User: The target is bacterial NADH-quinone oxidoreductase subunit C.

Target sequence: MPQLSAEELRTRMRRDLPGAVLEAAPLQIVPPAHGSKGPFVTPDVLVEPTRLLDAALYLRDQVGYTYLSDIAVVDYLTDNLLEVVYRFYHLDGGPSLALKVRLSRENPELPSLTPHWPGANFHEREAYDLYGVVFTGHPFLRRIYMWDEFEGFPMRKDFPKQGDKYIGAEE

Starting nanobody sequence: QLQLVESGGGLVQAGGSMRLSCAASRNTDRMKMGWHRQAPGKQRELVAKIFLNVAGYADSVKGRFTISRDNTKNTVYLQMNSLKVEDTAVYYCAAHDARIEITYWGQGTQVTVSS

The two are predicted to dock like this:
């Protein structure tokens, strides 16, 4: 009911936020066996990483996606990308929206949403700790699961399988 | 709300082996689990920790102790090999939930290594 289609939303955002919305490039994804990702998948919008805060505030203030429920990271190792997915819910209910950004795995940085969504705090620290995404402007970006001396990001797909043998950061 | 129950302690000869278990009353998948120990007259010290499948160890036990977990049983293990007299201590299981910044402790189990 309160939801625009993904394409309607992207069209509106292209008008109101010039340069923010990107055309999604295919990523190497293992499709479901039943091919069920058609028109009933969650709407998504891919945005330029430096425009993430503008896009999120627009969605909140102009479109009504006020609740940020989670932040997830997908490691597309073969494409040398990390994709960060912000899941928003509309104030009137209905399906969630996935606001997406794609980052280089070598220097993944994004503006923090924590100043505007205090509930993002833990999720951003989790993504930093486990995947190495840096959230600029986060009030206290520190590891929460791994210990301080630990080297590397254990949720990345190329994290050594021999980790059990090397016991974290030991050389 | 989380209860941790250690078992497996006791008396063992130096050079021997022992396995401690820590059963949790509920799922601990998103918690940092660990073993600490406290010898008589000493401060409690971290021995081993595990999050997901990544483990870390105190220098004094590296190569001799192995922490592991079985999420289907909500249980964390500490395999202790090549035990030394200085390993004598009460061993405590700990679970740290970073989301609410609470650490839960078990009651402890005594390990005594005789020469």
């Amino acid at each position: 009911m309160p939801q625009l289609s993904a394409e309607e939303l992207r069209t509106r955002m292209r008008r109101d936020l010039p340069g923010a919305v990107l055309e999604a490039a295919p990523l190497q994804i293992v499709p479901p066996a039943h091919g069920s990702k058609g028109p009933f998948v969650t709407p998504d919008v891919l945005v330029e990483p430096t425009r993430l805060l503008d896009a999120a505030l627009y969605l909140r203030d102009q479109v009504g996606y006020t609740y940020l429920s989670d932040i997830a990271v997908v490691d597309y190792l073969t494409d040398n990308l990390l994709e960060v997915v912000y899941r928003f819910y509309h104030l009137d209910g209905g399906p969630s929206l996935a606001l997406k950004v794609r980052l280089s795995r070598e220097n993944p940085e994004l503006p923090s949403l924590t100043p505007h969504w205090p509930g993002a705090n833990f999720h951003e620290r989790e993504a930093y700790d486990l995947y190495g995404v840096v959230f600029t402007g986060h009030p206290f970006l520190r590891r929460i699961y791994m210990w301080d001396e630990f080297e590397g990001f254990p949720m990345r797909k190329d994290f050594p399988k021999q980790g059990d043998k090397y016991i974290g950061a030991e050389e | 709300q989380l209860q941790l129950v250690e078992s497996g302690g006791g008396l063992v000869q130096a050079g021997g082996s022992m396995r401690l278990s820590c059963a949790a009353s509920r799922n601990t998948d998103r918690m940092k689990m660990g073993w600490h120990r406290q010898a008589p007259g000493k401060q409690r010290e971290l021995v081993a920790k595990i999050f997901l499948n990544v483990a870390g160890y105190a220098d004094s036990v590296k190569g001799r102790f192995t922490i592991s977990r079985d999420n289907t049983k909500n249980t964390v293990y500490l395999q202790m090999n090549s035990l030394k007299v200085e390993d004598t201590a009460v061993y405590y299981c700990a679970a740290h939930d970073a989301r609410i910044e609470i650490t839960y402790w078990g009651q402890g189990t005594q390990v005594t290594v005789s020469s």

Reply: All structures and binding effects described here are computed predictions, not measurements.

User: With the starting nanobody as the template, what does Phe51Ser do?

Reply: It is predicted to be harmless, with no real gain, so the template stays. Phe51, in CDR2, rests against target Leu130, Tyr145 and Met146. Serine gives up that packing but hydrogen-bonds to the backbone of target Tyr145. As the pose shifts, binder Lys32 meets that tyrosine, and binder Leu52 leaves target Met155 for Tyr145 and Met146. These new contacts may offset the missing ring.

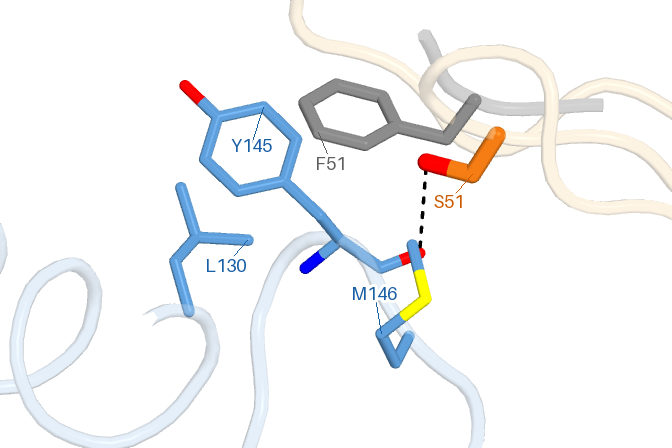
Phe51Ser, with the old side chain in gray, the new one in orange, and target Leu130, Tyr145 and Met146 in blue. These views use one predicted model apiece and draw its polar contacts as dashes; some don't hold up in repeat predictions, and the text doesn't count them.

User: How about Lys49Trp/Ala55Leu/Arg99Met?

Reply: This variant is predicted to bind worse. In the template's CDR2, Lys49 lies against target Trp147, which Ala55 only grazes, while Arg99 in CDR3 meets target Phe122. The variant cannot be placed reliably, so its contacts are unknown. Two bulkier side chains might crowd the target's tryptophan.

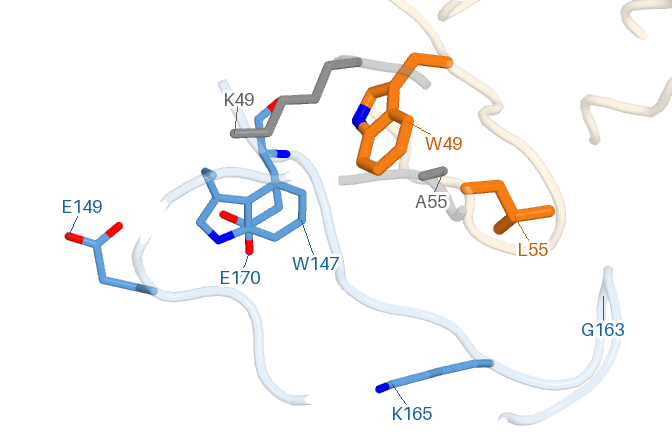
Lys49Trp and Ala55Leu, with target residues including Trp147 and Glu149.

User: What happens with Lys32Pro/Phe51Met/Asn53Pro?

Reply: It scores below the template. Before the edits, Lys32 in CDR1 brushes target Tyr145 and Trp147, binder Phe51 covers its hydrophobic patch, and binder Asn53 has no stable partner. No dependable pose emerges afterward. Proline restricts the backbone and removes an amide hydrogen, so distorted loops are a possible cause.

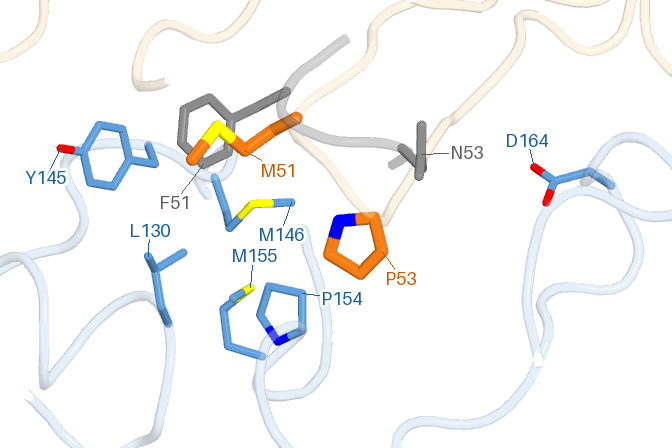
Phe51Met and Asn53Pro, with target residues including Leu130, Tyr145 and Met146.

User: And Ala55Val/Tyr57Ser/Ala98Pro?

Reply: The predicted effect is neutral, and the template is kept. Binder position 55 stays at the fringe of target Trp147. Ser57 skims target Tyr166 and Ile167, whereas the tyrosine it replaces has no lasting contact. In CDR3, Ala98 touches target Ile144, but in the shifted pose Pro98 meets target Tyr145, as does binder Lys32. The contacts rearrange without an evident net benefit.

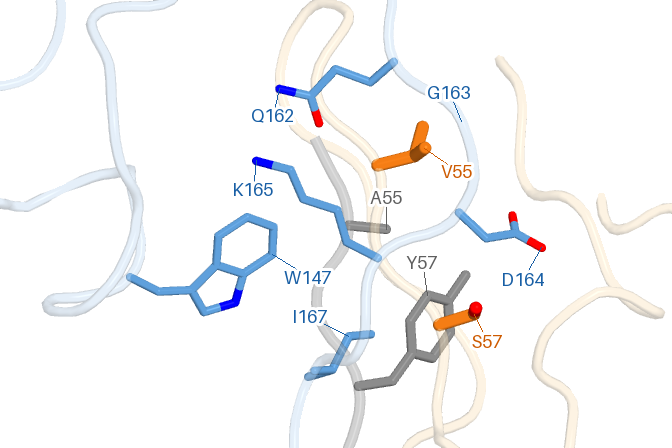
Ala55Val and Tyr57Ser, with target residues including Trp147, Lys165 and Ile167.

User: What does Phe51Leu/Asn53Glu/Ala55Ile give?

Reply: It underperforms in silico. Of these binder positions, only 51 is firmly engaged in the template, and the variant's placement is too uncertain to show what changes. Since serine is tolerated there, losing the aromatic ring is unlikely to be the whole explanation.

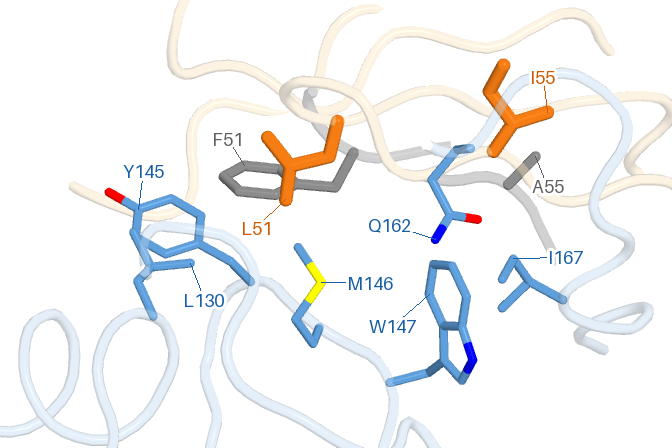
Phe51Leu and Ala55Ile, with target residues including Tyr145, Met146 and Trp147.

User: How does Phe51Tyr/Leu52Phe/Gly56Thr compare?

Reply: It is predicted to bind far worse. In the template, Phe51 sits against target Leu130, Tyr145 and Met146, Leu52 meets target Met155, and Gly56 lies at the edge of target Trp147 and Ile167. Every edit adds bulk to CDR2, which may spoil its fit, but there is no trustworthy pose to confirm that or single out a cause.

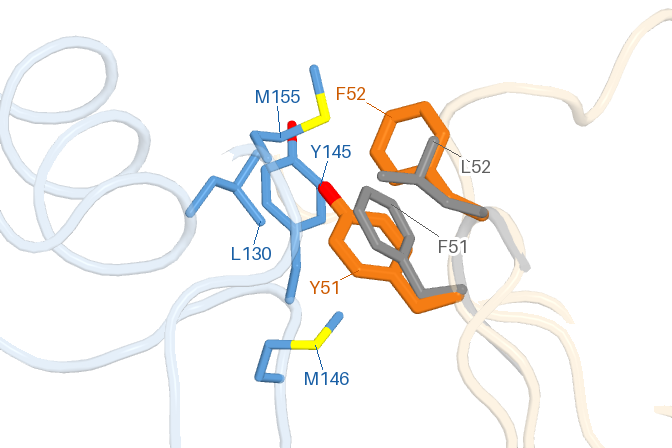
Phe51Tyr and Leu52Phe overlaid on the template's pose, with target Leu130, Tyr145, Met146 and Met155.

User: What about Arg30Val/Lys32Met/Ala98Leu?

Reply: The predicted effect is negative. Arg30, in the template's CDR1, forms a salt bridge with target Glu126, which valine cannot make. The other edits alter binder Lys32, near target Tyr145, and enlarge binder Ala98, against target Ile144. The new contacts are unresolved, so the lost charge pair is only a suspect.

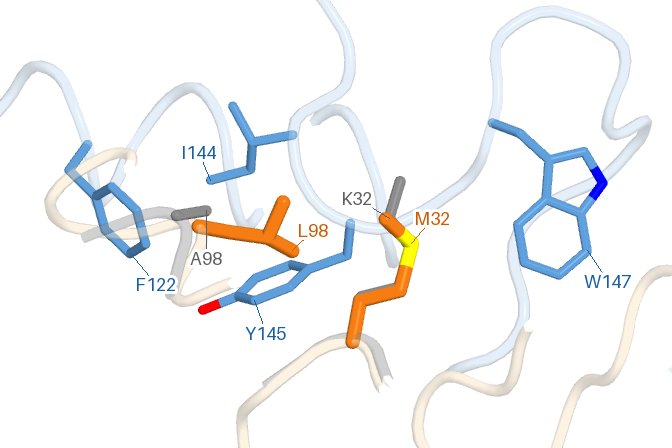
Ala98Leu and Lys32Met overlaid on the template's pose, with target Phe122, Ile144, Tyr145 and Trp147.

User: And if the step is Arg30Val/Phe51Ile/Ala55Asn?

Reply: That also scores below the template, with no reliable pose. The positive charge facing target Glu126 is again removed. In addition, a branched side chain replaces the ring against target Tyr145 and Met146, and a polar one replaces the alanine near target Trp147. The repeat casts suspicion on Arg30Val without isolating it.

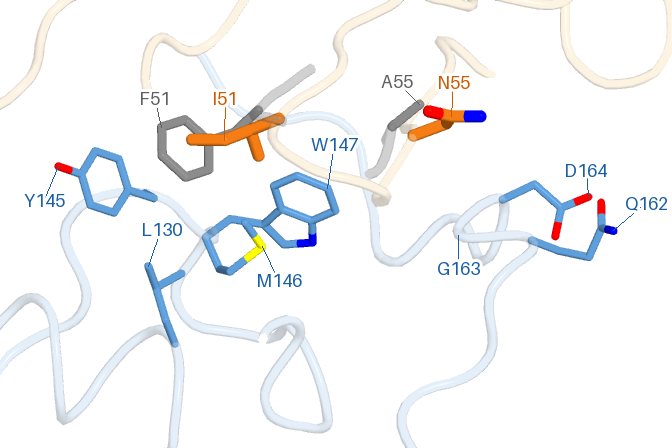
Phe51Ile and Ala55Asn, with target residues including Leu130, Tyr145, Met146 and Trp147.

User: What does Arg99Met do alone?

Reply: It scores level with the template and is not carried forward. The pose moves, but methionine leans on target Phe122 just as arginine does, suggesting that this contact needs no charge. It also points toward the CDR2 edits as the trouble in Lys49Trp/Ala55Leu/Arg99Met.

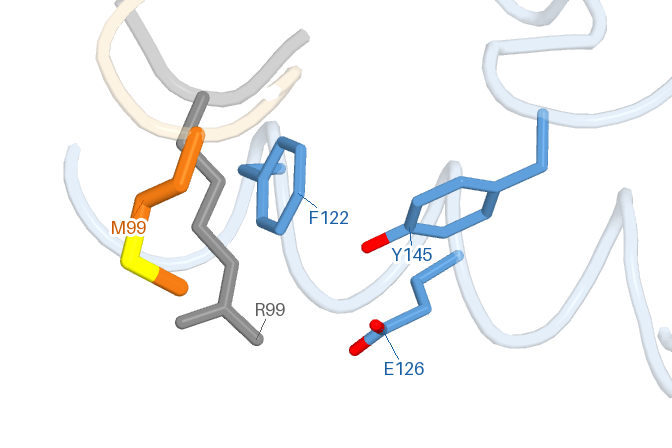
Arg99Met, with target Phe122, Glu126 and Tyr145.

User: How does Arg30Phe/Phe51Leu/Arg99Phe fare?

Reply: The combination is predicted to be harmful. It changes the binder residues facing target Glu126, the patch around Met146, and Phe122, and leaves the binding geometry uncertain. Phenylalanine cannot pair with a carboxylate as arginine does, which may contribute, though the other edits could too.

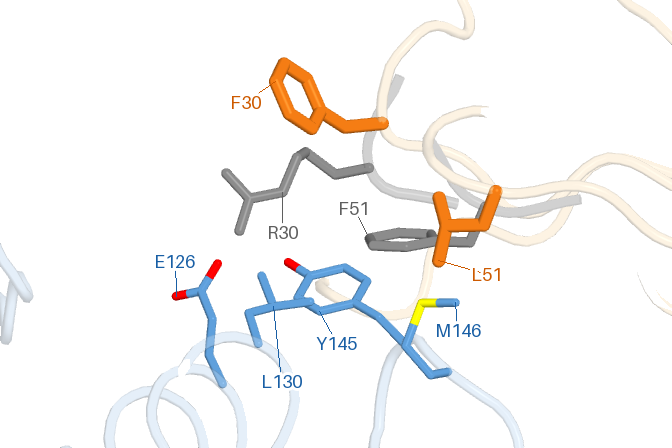
Phe51Leu and Arg30Phe, with target Glu126, Leu130, Tyr145 and Met146.

User: And Arg99Lys?

Reply: Predicted binding is essentially unchanged, so the template keeps arginine. Lysine maintains the contact with target Phe122 in a shifted pose. Arginine, methionine and lysine all have long, flexible chains that can lie against a ring, which may explain their similar results.

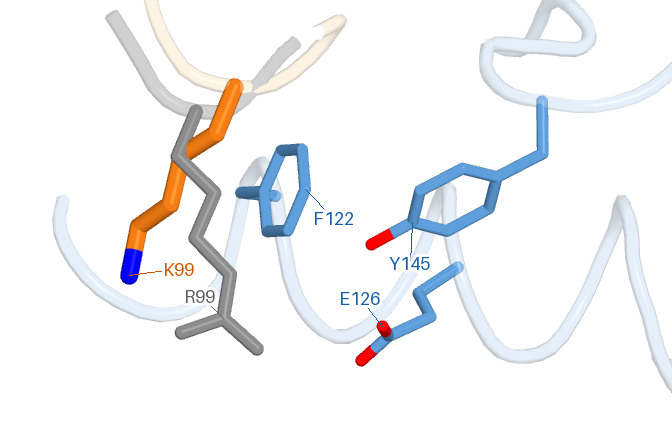
Arg99Lys, with target Phe122, Glu126 and Tyr145.

User: What comes of Val54Ser/Ala55Val/Arg99Asn?

Reply: It underperforms the template in silico. Val54, in CDR2, nestles against target Trp147 and Phe150, and binder Arg99 against target Phe122. Short polar replacements probably suit those aromatic surfaces poorly, although the variant has no credible pose to check. Ala55Val seems a less likely cause, since it also appears in a neutral step.

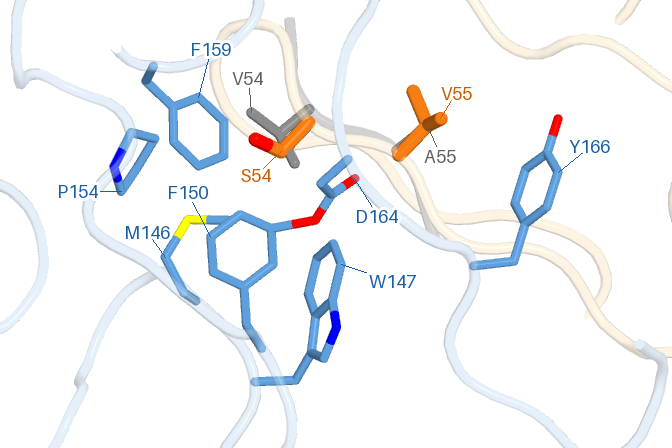
Val54Ser and Ala55Val, with target residues including Trp147, Phe150 and Phe159.

User: What about Lys32Val/Val54Leu/Ala98Pro?

Reply: This variant is predicted to bind better and becomes the template. Where binder Val54 touches target Trp147 and Phe150, the longer leucine reaches a cluster of target Met146, Phe150, Pro154, Phe159 and Tyr166. Binder Val32 settles against target Tyr145, which the lysine only brushes, and Pro98 spans target Ile144 and Tyr145. The pose shifts, and binder Leu52 loses target Met155. Fuller hydrophobic packing plausibly explains the gain, but no single edit can take the credit.

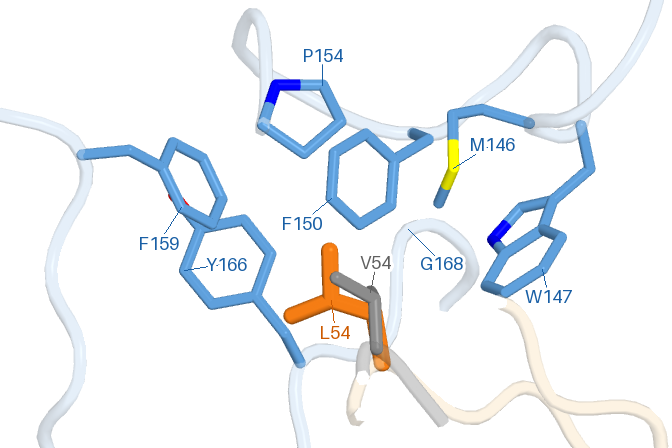
Val54Leu, with target residues including Met146, Phe150, Pro154, Phe159 and Tyr166.

User: What does Gly56Lys do on that template?

Reply: The predicted effect is large and positive, and the edit is carried forward. Glycine, lacking a side chain, hardly reaches target Trp147. Lysine lies against that ring and forms a salt bridge with target Glu149, while binder Leu52 picks up target Pro154. A hydrocarbon stem with a positive tip appears well matched to an aromatic residue beside an acidic one.

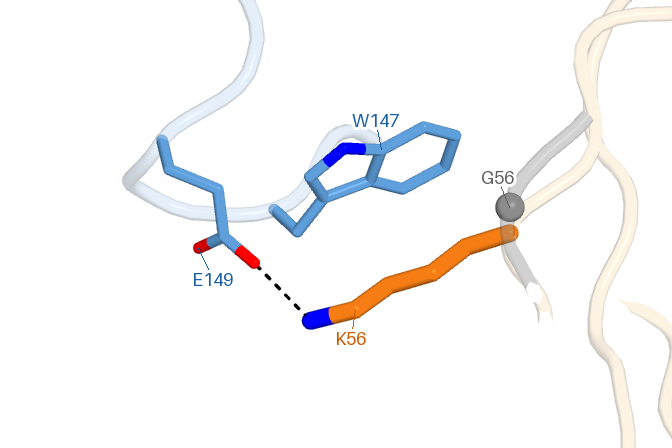
Gly56Lys, with target Trp147 and Glu149.

User: How about Arg30Lys/Met31Ile/Arg99Tyr?

Reply: It outperforms the template in silico and replaces it. Binder Lys30 preserves the salt bridge to target Glu126 and adds packing against target Tyr145. Arg99 only grazes target Phe122 and Tyr145 in the outgoing template, whereas Tyr99 rests against that phenylalanine. Neither residue at binder position 31 has a steady target contact. The added packing may account for the gain, though the edits' shares cannot be separated.

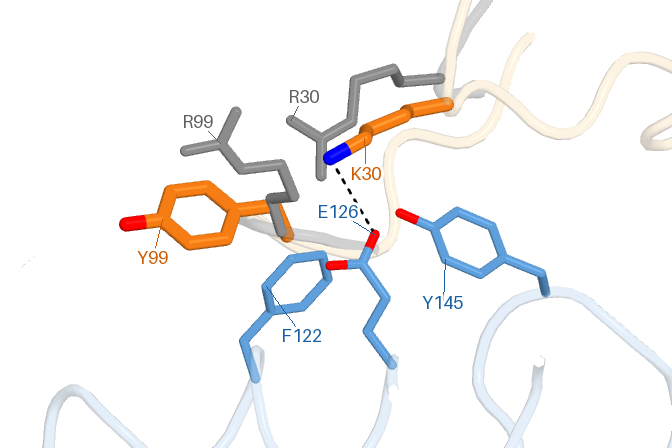
Arg30Lys and Arg99Tyr, with target Phe122, Glu126 and Tyr145.

User: And Lys30Ile?

Reply: It scores far below the template, so lysine stays. Isoleucine loses the salt bridge with target Glu126 and keeps only a glancing contact with target Tyr145. This single edit suggests that binder position 30 needs positive charge, reach or both, consistent with the poorer predictions for variants carrying valine or phenylalanine there.

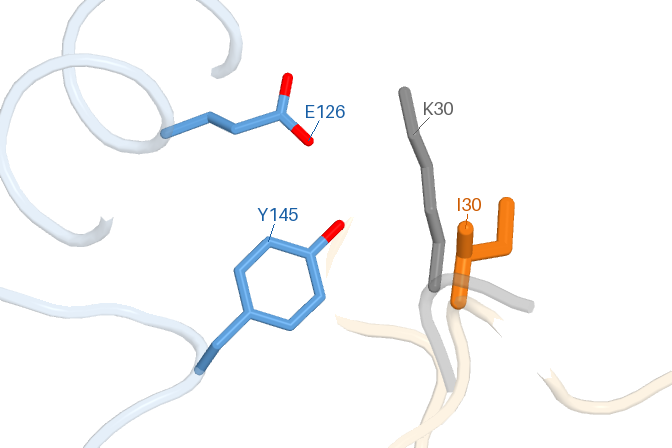
Lys30Ile, with target Glu126 and Tyr145.

User: Which design ranks highest overall?

Reply: The one carrying Arg30Lys/Met31Ile/Lys32Val/Val54Leu/Gly56Lys/Ala98Pro/Arg99Tyr. It is predicted to bind far better than the starting nanobody, and its interface is modelled with confidence.

Its sequence: QLQLVESGGGLVQAGGSMRLSCAASRNTDKIVMGWHRQAPGKQRELVAKIFLNLAKYADSVKGRFTISRDNTKNTVYLQMNSLKVEDTAVYYCAAHDPYIEITYWGQGTQVTVSS

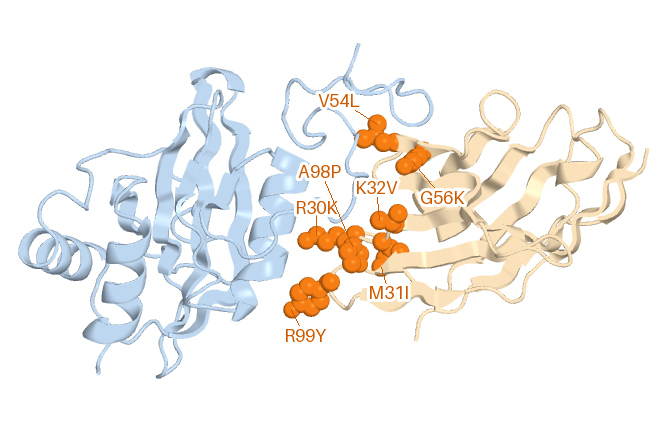
The whole complex, with the target in pale blue, the binder in pale orange and side chains that differ from the start as orange spheres.

User: What does this target want from a binder?

Reply: The predictions favor hydrophobic packing on a surface rich in aromatic residues, together with two long, positive side chains. Single edits support those two best: binder Lys30 pairs with target Glu126 while lying against Tyr145, and binder Lys56 pairs with target Glu149 while lying against Trp147.

For the packing, they favor leucine at binder position 54 in the cluster around target Phe150 and Phe159, compact nonpolar residues at 32 and 98 against target Tyr145, and tyrosine at 99 against target Phe122. These preferences rest on combined edits. Binder Lys49, Phe51 and Leu52 complete the interface, although the starting design tolerates serine at 51, as well as methionine or lysine at 99.

The clearest thing to avoid is a nonpolar replacement for the charge at position 30. More tentatively, the predictions disfavor combinations that put short polar residues at 54 and 99, prolines at 32 and 53, or extra bulk at several CDR2 positions at once.